Biochemist: The target is a putative SirA-like domain-containing protein from Alphaproteobacteria.

Target sequence: MSDDAFLDITADHCPMTFVKVKLKLESLPPGSVLQVRLSDGEPLHNVPRSLLEQGFELVSPPAEDGTGAYLLSARRA

Starting nanobody, numbered sequentially: QVQLQESGGGLVQPGGSLRLSCAASGTIDDFNPLGWYRQAPGKERELVASIILTYMTNYAESVEGRFTISRDNVKNTLYLQMNSLKPEDTAMYYCRDAVSRSWGQGTQVTVSS

Structural biologist: The structures and the changes in binding all come from computation, not measurement.

Biochemist: What does Ile52Phe do in the nanobody's CDR2?

Structural biologist: The predicted effect is positive, so this becomes the reference. Isoleucine lies against the target's Pro48, Pro61 and Pro62; phenylalanine trades Pro61 for Leu58. A broad aromatic ring probably suits this nonpolar, proline-rich patch. The gain comes even though the binder's Phe31 loses touch with target Pro48, and its Arg96 loses a hydrogen bond to target Tyr70.

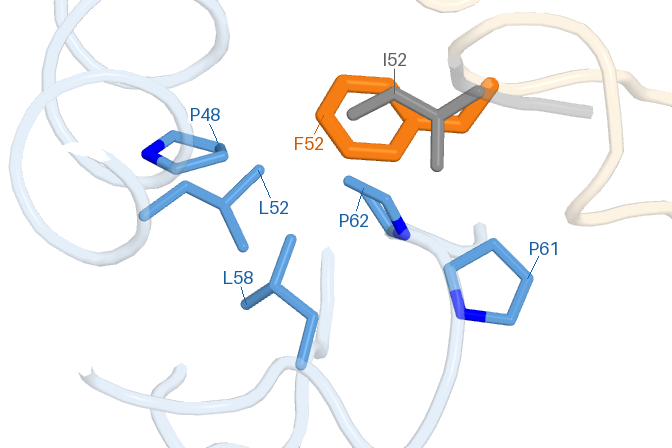
Ile52Phe, with the old side chain gray, the new one orange, and target Pro48, Leu52, Leu58, Pro61 and Pro62 blue. Dashes in these pictures mark polar contacts in a single prediction; the description keeps to bonds found in a majority of the models.

Biochemist: And Val99Tyr, in CDR3?

Structural biologist: The predicted effect is neutral, and valine stays. Valine touches the target's Leu44 and His45, while tyrosine meets Gly41, Glu42 and His45. Binder Phe31 regains target Pro48, but binder Pro33 loses target Pro62, so the gains and losses may cancel.

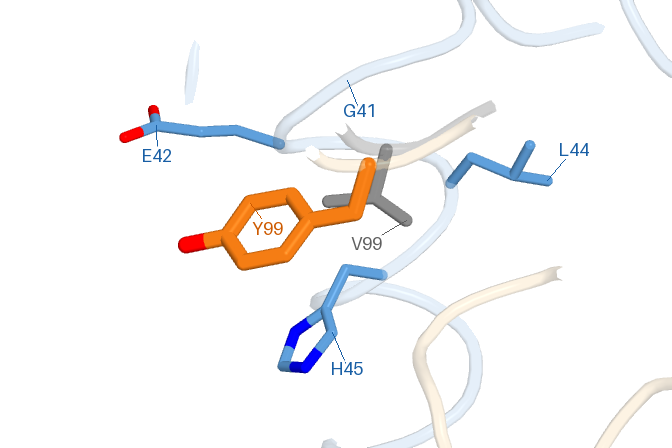
Val99Tyr beside target Gly41, Glu42, Leu44 and His45.

Biochemist: What about Arg101Lys, in the same loop?

Structural biologist: It is expected to make little difference, so arginine remains. Lysine preserves the salt bridge to the target's Asp40, though not arginine's hydrogen bond to that residue's backbone. Binder Arg96 also loses its own bridge to Asp40. Either positive side chain seems adequate at 101.

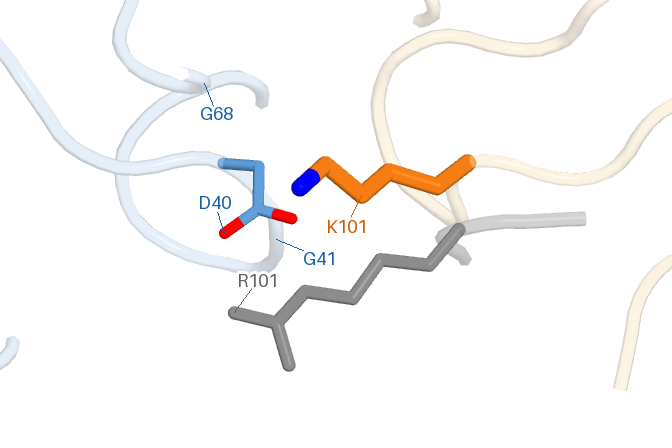
Arg101Lys with target Asp40, Gly41 and Gly68.

Biochemist: How does Val99His fare?

Structural biologist: The prediction is essentially unchanged, as is the reference. Like tyrosine, histidine leaves the target's Leu44 for Gly41 and Glu42 while keeping His45, and binder Pro33 loses target Pro62. It also hydrogen-bonds to Glu42, and the binder contacts lost with Phe52, at positions 31 and 96, return. Extra contacts evidently need not add up to a better design.

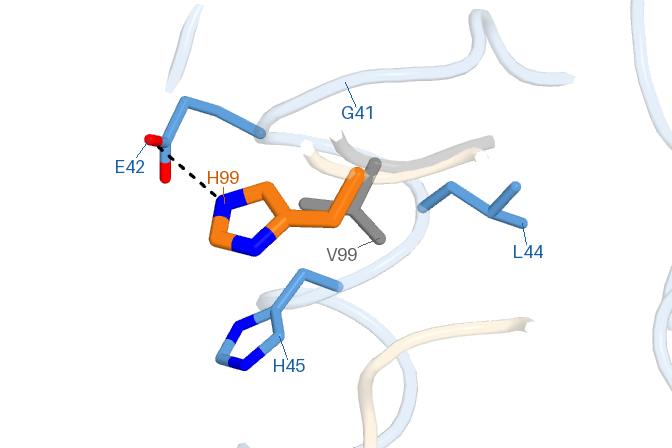
Val99His near target Gly41, Glu42, Leu44 and His45.

Biochemist: In CDR1, what comes of Phe31Met?

Structural biologist: It is expected to hurt badly, and we keep phenylalanine. The ring rests on a target helix, against His45, Arg49 and Leu52. With methionine, no reliable binding arrangement emerges. I infer that a flexible chain cannot replace that flat, rigid surface.

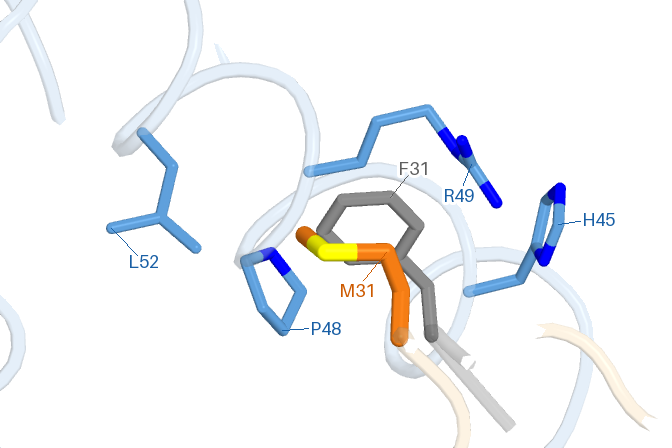
Phe31Met with target His45, Pro48, Arg49 and Leu52.

Biochemist: What does the round with Asn58Ile show?

Structural biologist: This swap is expected to help, and it joins Phe52 in the reference. Asparagine, in CDR2, only grazes the target's Pro61 and Ala63, whereas isoleucine settles against both. Their side chains offer an amide no hydrogen bonds, so a hydrocarbon is plausibly the better match. Binder Arg96 also recovers its bond to target Tyr70.

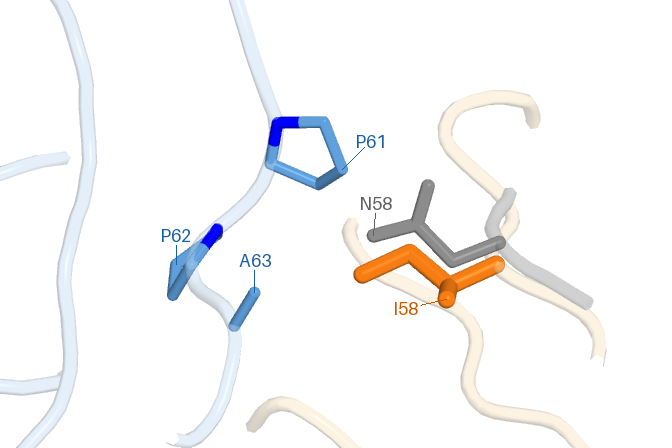
Asn58Ile beside target Pro61, Pro62 and Ala63.

Biochemist: And Asn32Asp, in CDR1?

Structural biologist: The predicted effect is strongly negative, so it is dropped. Both residues merely brush the target's His45. Elsewhere, binder Val99 gains target Leu44 and binder Arg96 loses its bond to target Tyr70. These small shifts don't explain so large a setback; the added negative charge may disturb the loop.

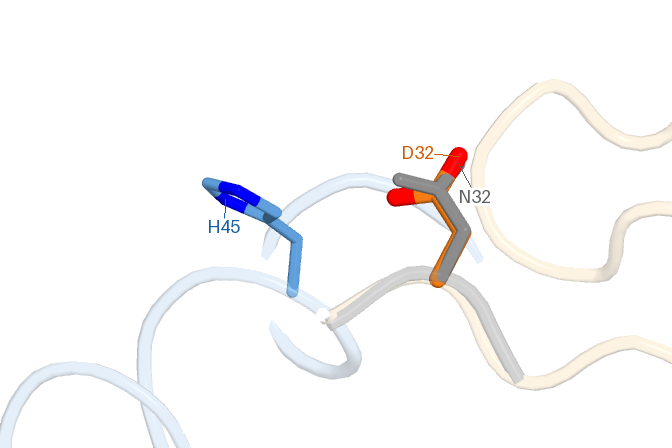
Asn32Asp near target His45.

Biochemist: What happens with Phe31Tyr?

Structural biologist: It is expected neither to help nor to hurt, and Phe31 stays. In the current reference, phenylalanine touches the target's His45, Pro48, Arg49 and Leu52. Tyrosine holds all but Pro48, while binder Val99 picks up target Leu44. The shared six-membered ring seems to be what matters.

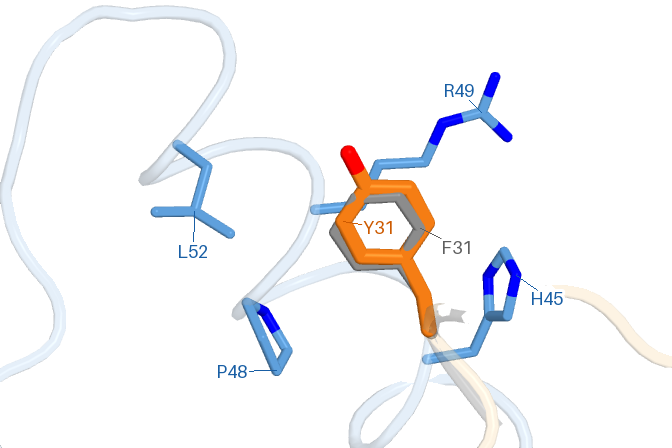
Phe31Tyr against target His45, Pro48, Arg49 and Leu52.

Biochemist: How about Val99Leu?

Structural biologist: A large negative effect is predicted, so valine is retained. It touches the target's His45, but with leucine the complex cannot be modelled with confidence. Bulk alone is an unlikely cause, since tyrosine and histidine are tolerated. Shape may matter, but the contacts leave this unexplained.

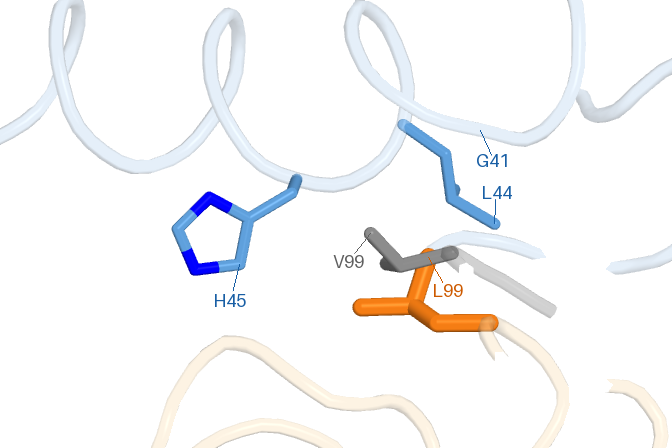
Val99Leu with target Gly41, Leu44 and His45.

Biochemist: What about Phe31Leu + Ala98Met, spanning CDR1 and CDR3?

Structural biologist: Together they are expected to hurt severely, and neither is kept. In the reference, Phe31 covers the target helix, while Ala98 touches target Tyr70 and makes a backbone-to-backbone hydrogen bond with target Gly41. The variant has no dependable docking position. Losing the ring is a plausible cause, but I cannot separate that from lengthening residue 98.

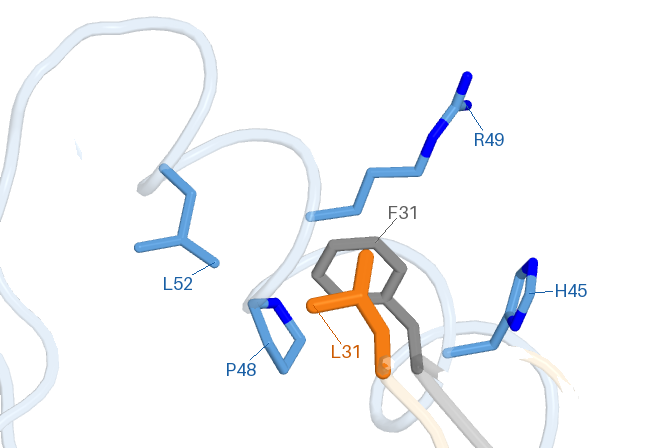
Phe31Leu with target His45, Pro48, Arg49 and Leu52.

Biochemist: And Val99Gln?

Structural biologist: Its predicted effect is negative, leaving the reference as it is. Glutamine keeps valine's contact with the target's His45 and adds Gly41, while binder Pro33 loses target Pro62. That loss also accompanies the two neutral swaps here, so it cannot be the whole explanation.

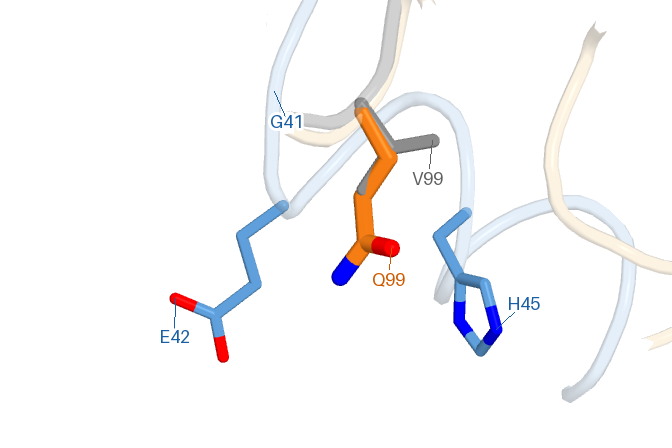
Val99Gln beside target Gly41, Glu42 and His45.

Biochemist: What does Phe31Gly do?

Structural biologist: It is expected to hurt a great deal and is discarded. No trustworthy complex is predicted. Glycine leaves no side chain to cover the target's His45, Pro48, Arg49 and Leu52, and may also loosen CDR1, which supports reading the ring as an anchor.

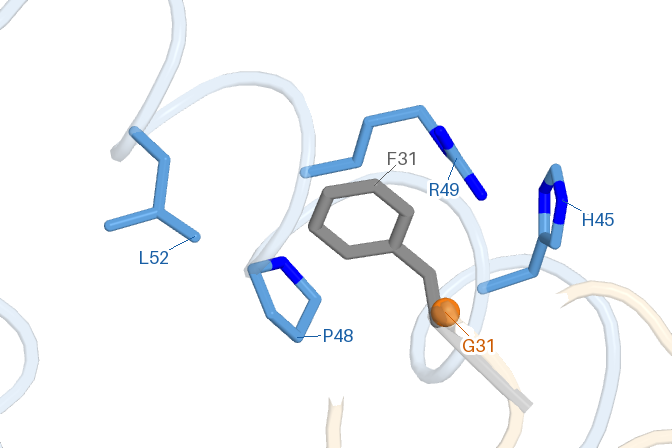
Phe31Gly with target His45, Pro48, Arg49 and Leu52.

Biochemist: How does the round with Thr54Asn + Ala98Pro turn out?

Structural biologist: The predicted effect is strongly positive, and both enter the reference. Position 54, in CDR2, makes no persistent target contact with either residue. Pro98 keeps alanine's backbone bond to the target's Gly41 and its contact with Tyr70, and adds Leu44. Binder Val99 also reaches Leu44, though binder Arg101 loses its hydrogen bond to the backbone of target Asp40. Proline may stiffen CDR3 while adding nonpolar contact, but this round cannot divide the credit between the swaps.

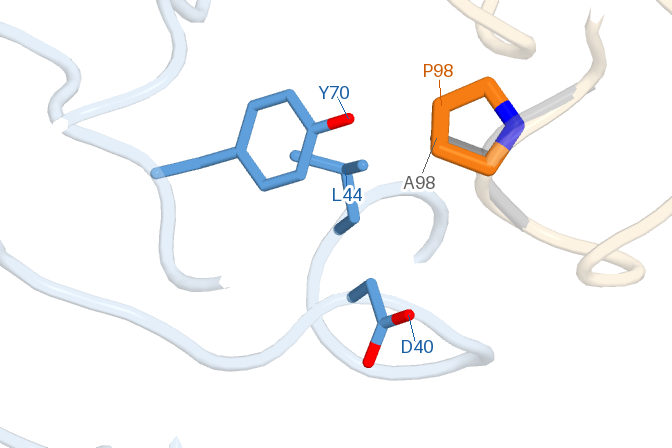
Ala98Pro among target Asp40, Leu44 and Tyr70.

Biochemist: What follows from Arg101Asp?

Structural biologist: It is expected to hurt, so we stay with arginine, which lies against the target's Asp40 and forms a salt bridge. Aspartate makes no lasting contact with the target. Given that lysine is tolerated, the likely problem is replacing an attractive charge with a repulsive one.

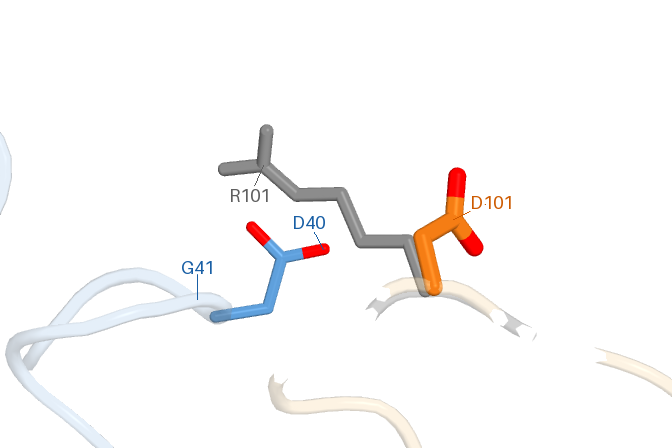
Arg101Asp near target Asp40 and Gly41.

Biochemist: And Asp29Asn, in CDR1?

Structural biologist: The predicted effect is sharply negative, and aspartate stays. Both side chains touch the target's His45, but only aspartate hydrogen-bonds to it. They are nearly the same size, so I infer that the charged carboxylate, a stronger acceptor, is important here.

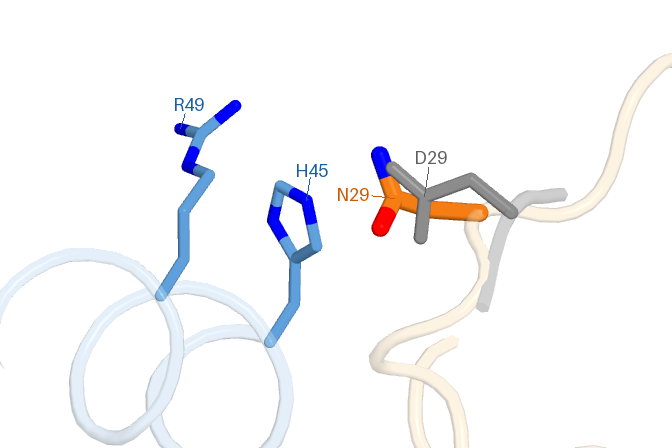
Asp29Asn with target His45 and Arg49.

Biochemist: What about Phe31Trp?

Structural biologist: That swap is expected to hurt and is not adopted. Tryptophan touches the same target residues as phenylalanine: His45, Pro48, Arg49 and Leu52. The contacts therefore give no reason, though the larger double ring may fit less comfortably.

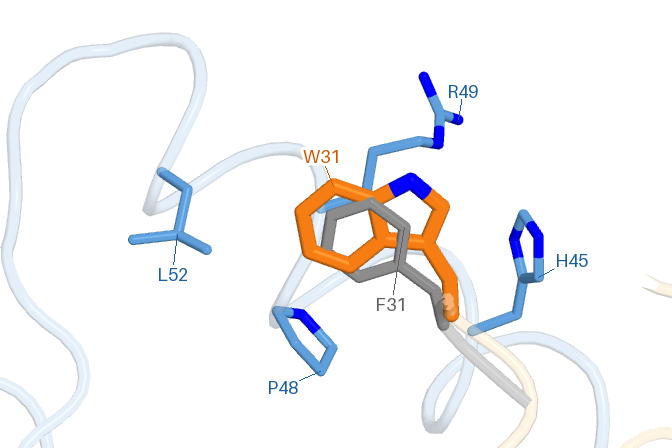
Phe31Trp against target His45, Pro48, Arg49 and Leu52.

Biochemist: How does Pro98Ala + Arg101Gly compare with the reference?

Structural biologist: A large negative effect is predicted, so both are rejected. Alanine keeps the target's Tyr70 but loses Leu44 and the backbone bond to Gly41, and glycine gives up the salt bridge to Asp40. Binder Val99 gains a contact with target Gly41, apparently small compensation. Alanine makes that backbone bond in earlier designs, so the paired swaps may unsettle CDR3, and neither can be blamed alone.

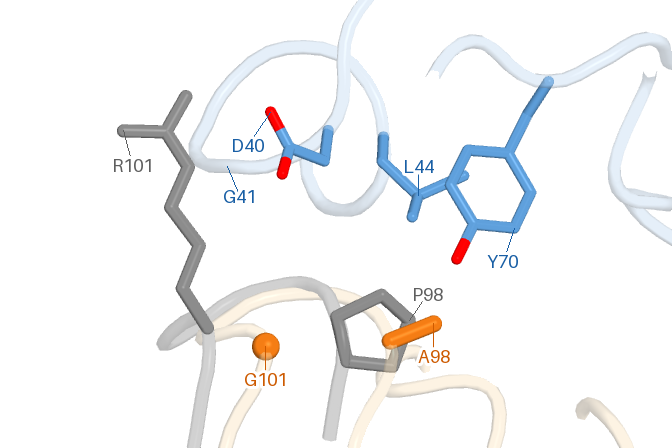
Pro98Ala + Arg101Gly with target Asp40, Gly41, Leu44 and Tyr70.

Biochemist: Which design is best overall?

Structural biologist: The one carrying Ile52Phe + Thr54Asn + Asn58Ile + Ala98Pro. It is predicted to bind far better than the starting nanobody, with a confidently modelled interface.

Final sequence: QVQLQESGGGLVQPGGSLRLSCAASGTIDDFNPLGWYRQAPGKERELVASIFLNYMTIYAESVEGRFTISRDNVKNTLYLQMNSLKPEDTAMYYCRDPVSRSWGQGTQVTVSS

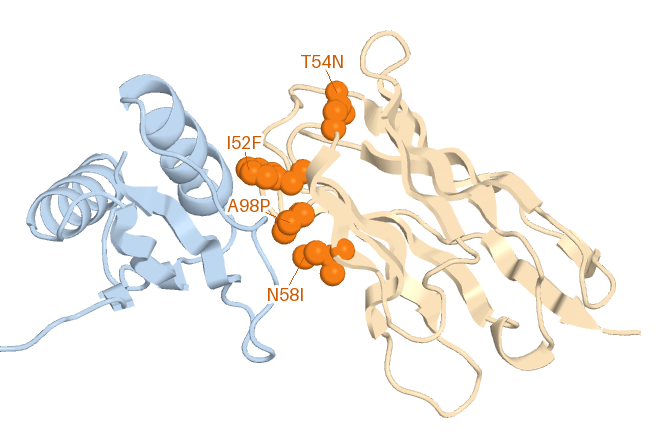
The final complex, with the target pale blue, the binder pale orange, and side chains that differ from the start as orange spheres.

Biochemist: What does this target want from a binder?

Structural biologist: On its helix, the predictions favor aspartate at binder position 29, bonded to His45, and phenylalanine or tyrosine at 31. Along its proline-rich loop they favor nonpolar side chains, the binder's Phe52 and Ile58. In CDR3 they favor Pro98, tested alongside Asn54, against target Gly41, Leu44 and Tyr70, and a positive charge at 101 facing target Asp40. Valine suffices at 99, with tyrosine and histidine tolerated. The binder's Tyr37 and Arg96 also engage target Glu64, though neither is varied.

The predictions argue against losing or enlarging the ring at 31, neutralizing Asp29, placing aspartate at 32 or 101, and putting leucine or glutamine at 99.